A phenylalanine, set between a cysteine and a leucine on a helix, marks this binding site. The target is a carboxymuconolactone decarboxylase family protein from Turicibacter sanguinis, and its partner is an 83-residue minibinder. Every structure and outcome here is a computer prediction, not a laboratory measurement.

Target: MSEFYKSGPAETKHINYWLATNYFGDYYTRRVLDLKQREMLTFCFLAALGDCEPQLTSHAVANMRIGNDKLFLIDIVSACLPFIGYPRSLNAIRCIQQASK

Starting binder: MNKKERAELARAQLEEAQELGAAHGVSPELAGFLFTRKVALFYMREKDYRMAEAVYEVGIETTKDEEEKKALKKRLKRVRKKI

This is the structural model for those sequences.
């Protein structure tokens, strides 16, 4: 999260830097949701939006690194299935599996 | 924390979740739905049943979907058995 701006191809790093410093920076450091909760929710929001698979895979990796493990994320997506739909749930599971390779 | 403080924390967490959702293009309704179910599960996994209870209670207070309210009430009953 604090290093989000260092990720991605060179041609889009300015967008990531702007997001990290201007849109996400202060808000991510002063809040009542902890880091694990925020990363879990961000993953859920991306899964629900769909069509965000590179970002969803990156956030699955970030979630696993901070302790929201693979089985937890699968459980989270499975609980979403009736509400976000089958295609988006399958995509999220695939991204979780891909992030764990 | 006492019960009032847990409720206040859960309400603040919901507001933050809706702001985070808006930043990703997620409606406040969908963000609230995902917050309630997923953050409660997060607290259940950590065995913080009193915070899971508070999250479910906030979800019941705020949802306009009667079927969701009914589902959350069932979950609330189960969490209370763990306290």
């Amino acid at each position: 999260m604090s290093e989000f701006y260092k990720s991605g191809p060179a041609e889009t790093k300015h967008i990531n830097y702007w997001l990290a410093t201007n849109y996400f920076g202060d808000y991510y450091t002063r809040r009542v949701l902890d880091l694990k909760q925020r990363e879990m929710l961000t993953f859920c929001f991306l899964a629900a939006l769909g069509d965000c698979e590179p970002q969803l895979t990156s956030h699955a990796v970030a979630n696993m690194r901070i302790g929201n493990d693979k089985l937890f994320l699968i459980d989270i997506v499975s609980a979403c299935l009736p509400f976000i739909g089958y295609p988006r749930s399958l995509n999220a599971i695939r991204c979780i599996q891909q992030a764990s390779k | 924390m006492n019960k009032k403080e847990r409720a206040e924390l859960a309400r603040a967490q919901l507001e933050e979740a809706q702001e985070l959702g808006a930043a990703h293009g997620v409606s406040p309704e969908l963000a609230g739905f995902l917050f309630t179910r997923k953050v409660a599960l997060f607290y259940m996994r950590e065995k913080d049943y009193r915070m899971a209870e508070a999250v479910y209670e906030v979800g019941i207070e705020t949802t306009k979907d009667e079927e969701e309210k009914k589902a959350l009430k069932k979950r609330l009953k189960r969490v209370r058995k763990k306290i």

Each variant is made from, and compared with, the current lead, initially the starting binder. Residues belong to the binder unless marked as the target's.

Problem: Q13 hydrogen-bonds to the backbone of target V32, while F35 grazes target L33 and L41. Suppose Q13F and F35L were introduced. What would happen to binding?

Solution: It would likely weaken sharply. The model cannot place this variant reliably. Phenylalanine cannot make the glutamine's hydrogen bond, which may contribute.

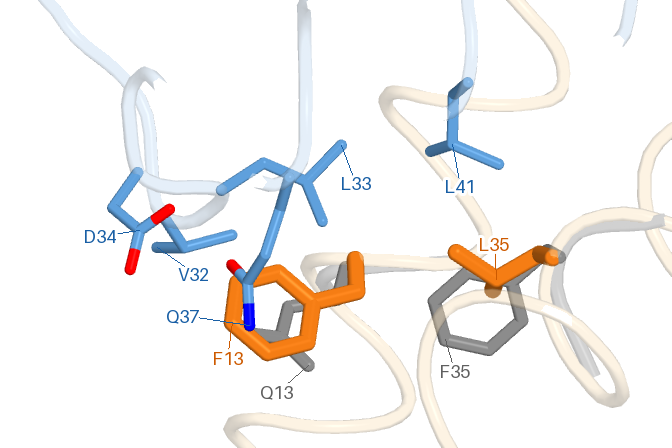
Q13F and F35L overlaid on the earlier pose near target V32, L33 and L41, with old side chains gray, new ones orange and target residues blue. These views use one predicted model apiece and draw its polar contacts as dashes; the text counts only contacts that most of the models share.

Problem: A12 rests on target V32, and F35 skims target L33 and L41. Would dropping the variant with A12Y and F35H mean missing a better binder?

Solution: No, predicted binding declines. Both new residues keep the same partners, so the contacts leave the decline unexplained.

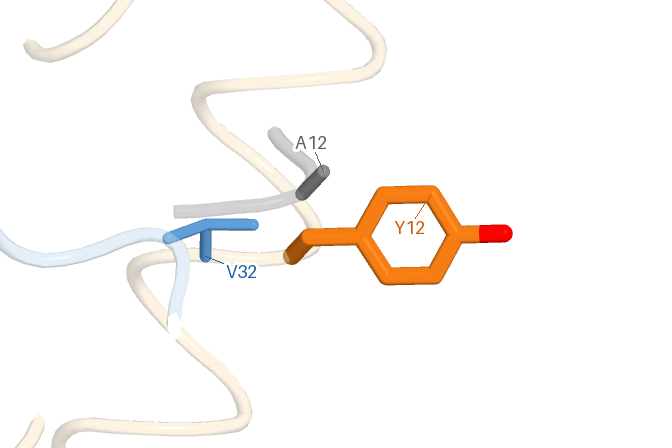
A12Y beside target V32.

Problem: A17 brushes target L33, L41 and F45, A23 touches target Y23, and G25 grazes target L49. Statement: A17L, A23S and G25D would impair recognition. True?

Solution: True, predicted recognition is severely impaired, and no reliable pose emerges. Leucine may crowd a tight space, or the loop may need glycine's flexibility.

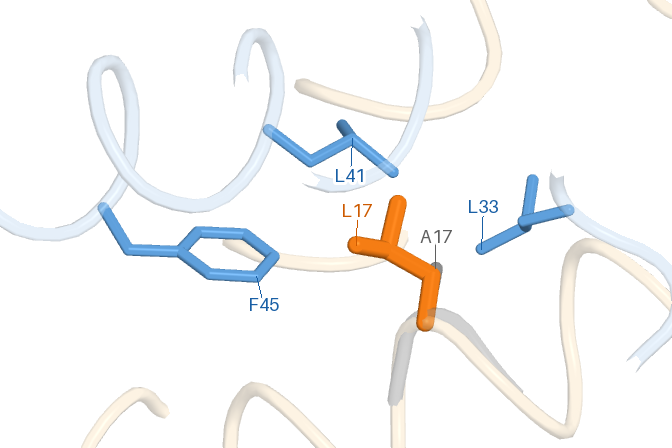
A17L overlaid on the earlier pose near target L33, L41 and F45.

Problem: In the second helix, L41 lies against target I76 and R45 against target F72. Would swapping in L41F and R45L be an upgrade?

Solution: No, a predicted downgrade. F41 moves to target F72, L45 has no lasting partner, and contacts shift elsewhere. The ring may fit poorly, and leucine may lack arginine's reach.

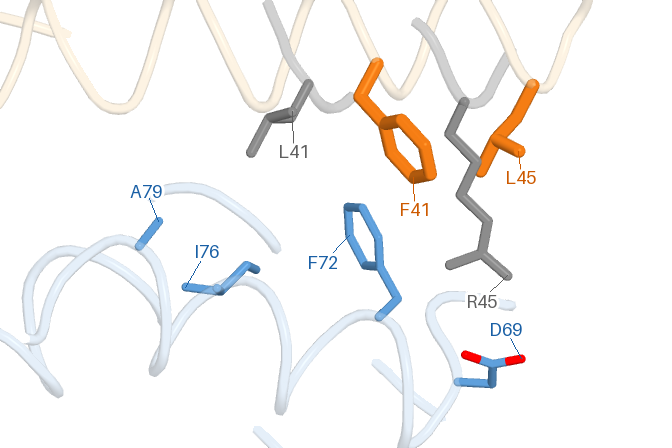
L41F and R45L near target D69, F72 and I76.

Problem: Q13 bonds to the backbone of target V32, F42 touches target K36, Q37, M40 and F72, and Y43 hydrogen-bonds to target Q37. What would Q13L, F42V and Y43N do to binding?

Solution: It would probably weaken greatly. Both hydrogen bonds vanish, and V42 reaches only target M40 and F72. The shorter residues at 42 and 43 seem to leave target Q37 unattended.

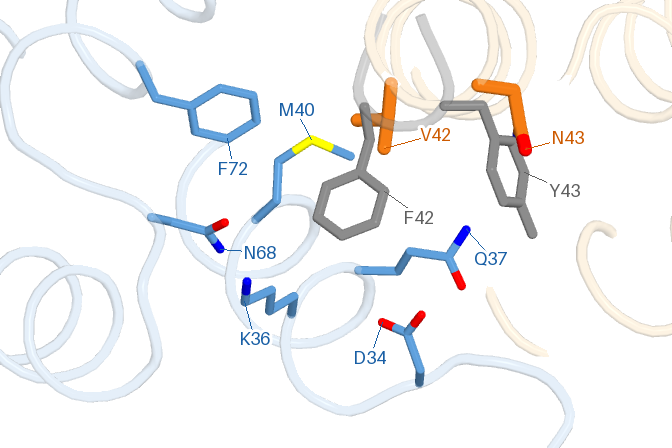
F42V and Y43N near target K36, Q37, M40 and F72.

Problem: L9 sits on target V32 and A31 on target F45. Would skipping the variant with L9W and A31L mean missing a better binder?

Solution: No, binding is expected to decline. The larger residues find no new partners. Q13 gains a hydrogen bond to target Q37, but H24 trades target L46 for F45, so the bulk may nudge the binder aside.

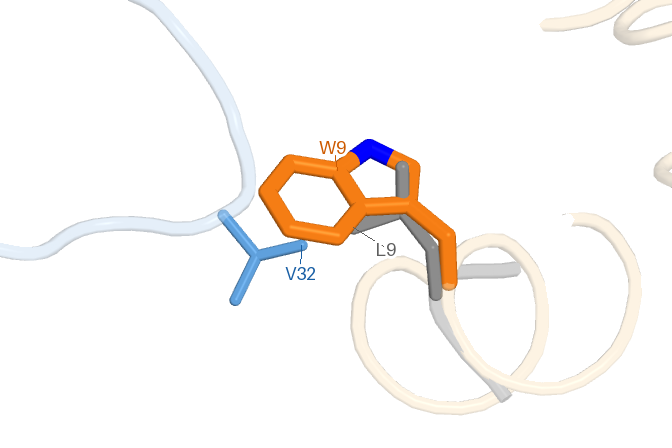
L9W beside target V32.

Problem: K38 lies among target M40, C44, I76 and C80, bonding to the I76 backbone. F42 spans target K36, Q37, M40 and F72, and R45 also meets that phenylalanine. Statement: K38W, F42W and R45I would impair recognition. True?

Solution: True, the predicted loss is large. W38 loses target I76, hydrogen bond included, and I45 makes no stable contact. W42 keeps its partners. Tryptophan may be too large at 38.

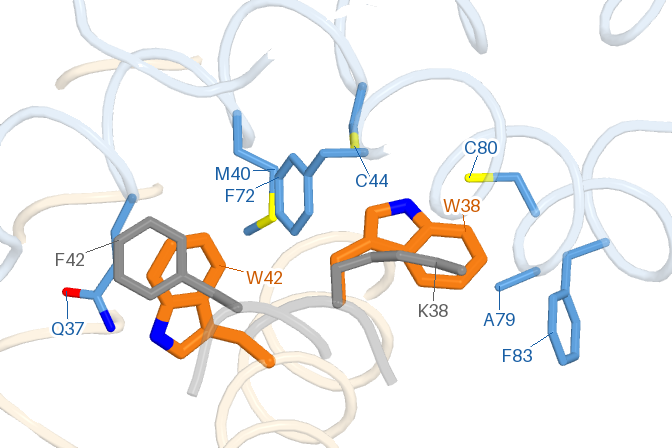
K38W and F42W near target M40, C44, F72 and C80.

Problem: F33 leans on target F83, while M44 has no regular partner on the target. Would swapping in F33H and M44Q be an upgrade?

Solution: Yes, a predicted upgrade, and both substitutions enter the current lead. H33 still meets target F83, and Q44 stays clear. L30 gains target F83, L34 gains target C80, and H24 gains target F45. The binder may seat better, though neither substitution can be credited alone.

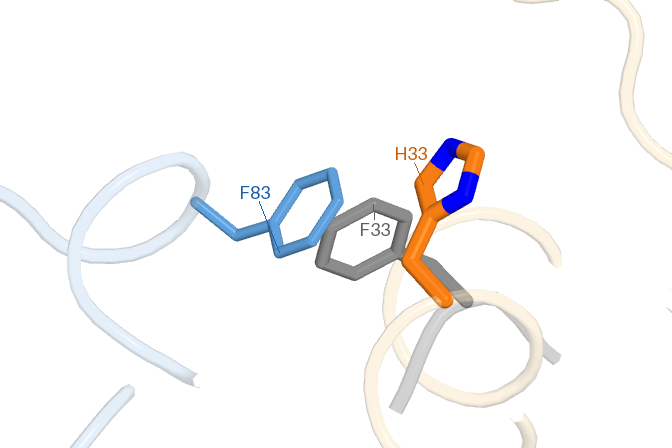
F33H beside target F83.

Problem: R37 covers target A79 and F83. K38 touches target M40, C44, I76, A79 and C80, now bonding to the A79 backbone. Suppose R37G and K38Y were introduced. What would happen?

Solution: Binding would probably weaken. G37 hardly reaches the target. Y38 bonds to the backbone of target M40 but leaves target C44, A79 and C80, while L30 and L34 lose target F83. Glycine may also loosen the helix.

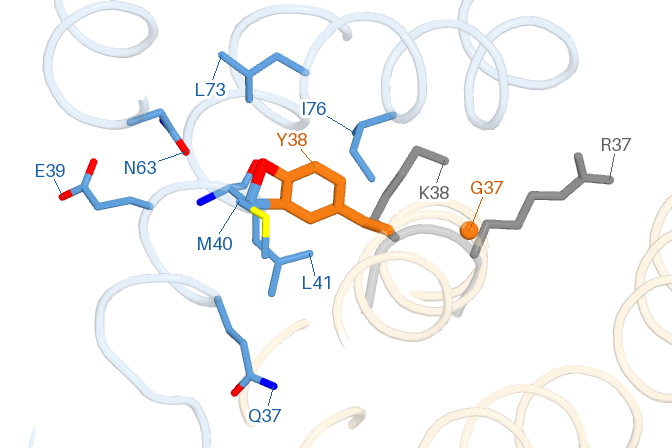
K38Y and R37G near target M40, L41 and I76.

Problem: L20 touches target R38 and F45, L34 touches target F45, C80 and F83, and Y43 bonds to target Q37. Would dropping the variant with L20R, L34M and Y43F mean missing a better binder?

Solution: No, predicted binding falls steeply. R20 brings positive charge near target R31 and R38, probably causing repulsion, and F43 lacks the hydroxyl that bonded to target Q37. M34 exchanges target F83 for C44 and A48.

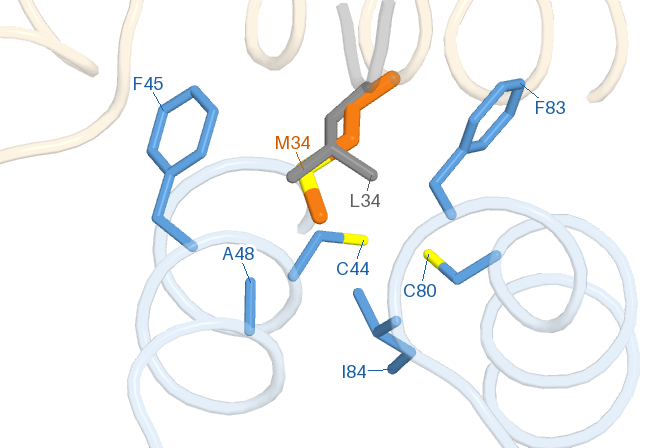
L34M near target C44, F45, A48 and F83.

Problem: Q13 and Y43 hydrogen-bond to target V32 and Q37 respectively, and L20 touches target R38 and F45. Statement: Q13E, L20F and Y43L would impair recognition. True?

Solution: True, and heavily so in the prediction. E13 forms a salt bridge with target R38, and F20 reaches target Y23, Y27 and T42. But both hydrogen bonds go, and L9, A12 and E16 lose their hold on target V32, which probably outweighs the gains.

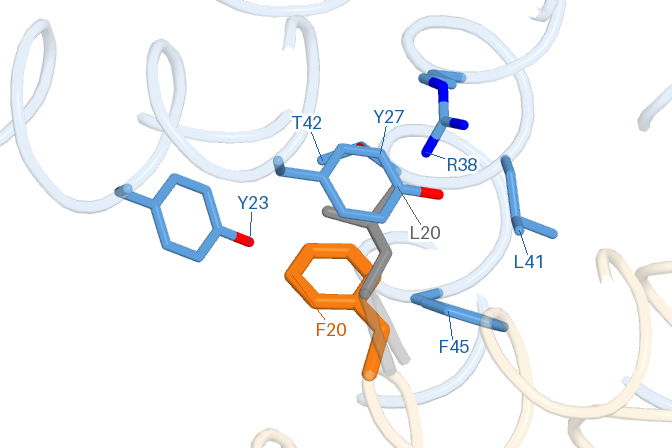
L20F near target Y23, Y27, T42 and F45.

Problem: Q13 and E16 bond to the target backbone around V32, E16 pairs with target R31, and V26 touches target F45 and L49. Would swapping in Q13E, E16K and V26L be an upgrade?

Solution: No, a major predicted downgrade. L26 keeps its partners, but the backbone bonds and salt bridge disappear. K16 sits near target R38, where like charges probably repel.

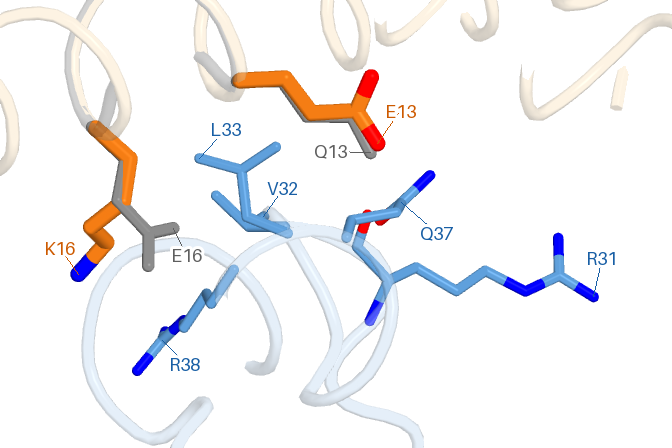
E16K and Q13E near target R31, V32 and R38, with the old binder overlaid on the new pose.

Problem: E16 grips the target's R31 to L33 loop, A17 brushes target L33, L41 and F45, and L30 touches target F83. What would E16L, A17L and L30V do to binding?

Solution: It would likely weaken drastically, with no dependable pose. Leucine can supply neither the glutamate's salt bridge nor its hydrogen bonds, and position 17 may again be crowded.

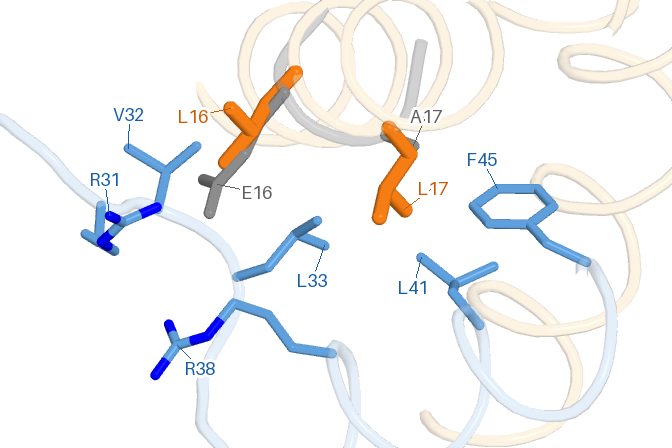
E16L and A17L overlaid on the earlier pose near target R31, L33 and F45.

Problem: L9 and A12 rest on target V32, and L34 on target F45, C80 and F83. Would skipping the variant with L9R, A12S and L34M mean missing a better binder?

Solution: No, it is predicted to bind about the same, and the current lead stays. R9 bonds to the backbone of target V32, S12 still touches that residue, and M34 meets target C44, F45 and A48. This tolerance suggests the earlier loss with L34M owed more to L20R or Y43F.

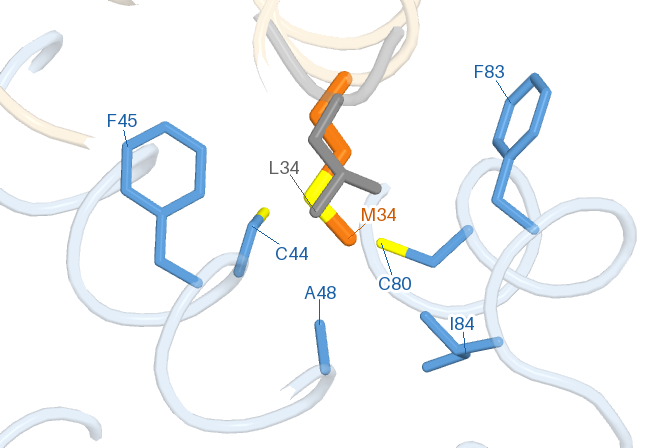
L34M among target C44, F45 and A48.

Problem: Q13 bonds to target V32, A17 borders target L33, L41 and F45, and F42 spans target K36, Q37, M40 and F72. Statement: Q13K, A17E and F42D would impair recognition. True?

Solution: True, predicted recognition collapses, and the model settles on no pose. Charges at 17 and 42 would face largely oily surroundings, where shedding water is probably costly.

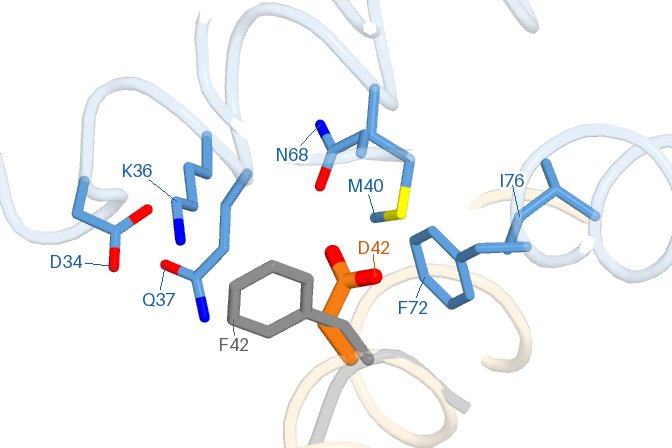
F42D overlaid on the earlier pose near target K36, M40 and F72.

Problem: L30 touches target F83, A31 target F45, and V39 target L41. Would swapping in L30F, A31F and V39A be an upgrade?

Solution: No, a large predicted downgrade. F30 adds target A48 and F31 keeps target F45, but A39 leaves target L41. L34 loses target F45 and K38 loses target A79, so the rings may displace the second helix.

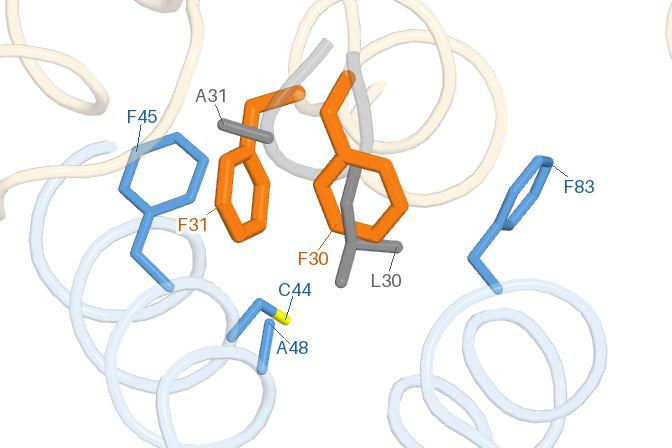
L30F and A31F near target F45, A48 and F83.

Problem: K38 lies among target M40, C44, I76, A79 and C80, L41 touches target I76, and F42 spans target K36, Q37, M40 and F72. Suppose K38H, L41M and F42L were introduced. What would happen?

Solution: Binding would likely improve greatly, and all three enter the current lead. H38 keeps lysine's partners and bonds to the backbone of target I76. M41 adds target D75 and A79, while L42 retains phenylalanine's contacts. R37 gains a backbone bond to target A79, and Q13 a bond to target Q37. Histidine may suit this nonpolar pocket better than charged lysine, but no substitution is isolated.

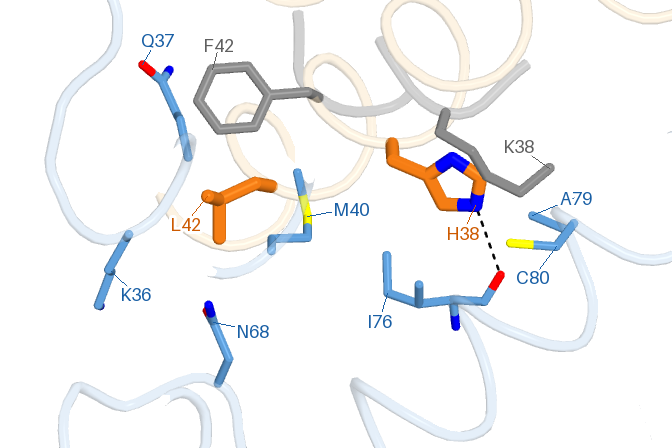
K38H and F42L near target M40, I76, A79 and C80.

That variant is the best overall. It carries F33H, K38H, L41M, F42L and M44Q, and is predicted to bind far better than the starting binder, with a confidently modelled interface.

Final binder: MNKKERAELARAQLEEAQELGAAHGVSPELAGHLFTRHVAMLYQREKDYRMAEAVYEVGIETTKDEEEKKALKKRLKRVRKKI

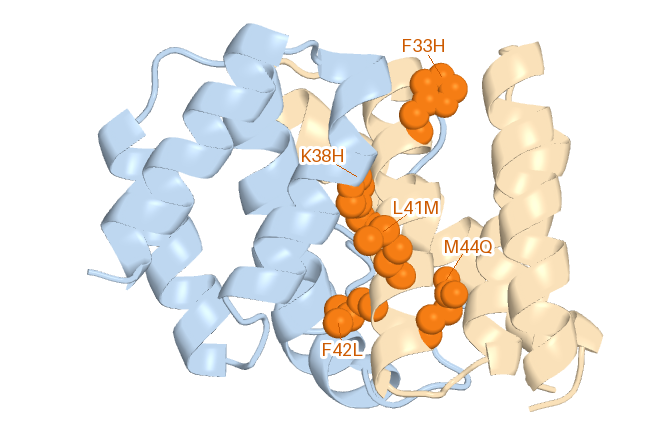
The final complex, with the target pale blue, the binder pale orange and side chains that differ from the start as orange spheres.

Since substitutions always come in groups, the preferences at single positions are inferences. On the first helix, the predictions favor Q13 and E16 for hydrogen bonds to the target backbone at V32 and L33, with E16 also pairing with a target arginine. Around target F45, they favor nonpolar L20 and leucine or methionine at 34, with alanine kept at 17 and 31.

On the second helix, they favor a compact hydrogen-bonding histidine at 38, flexible methionine at 41 and leucine at 42, which together cover the target from M40 to the I76 and C80 patch. Long arginines at 37 and 45 reach target F83 and F72, and the Y43 hydroxyl holds target Q37.

They disfavor positive charge at 16 or 20, large aromatics at 38, bulk at 17 or 31, small or acidic residues at 42, and giving up the hydrogen bonds of Q13, E16 or Y43.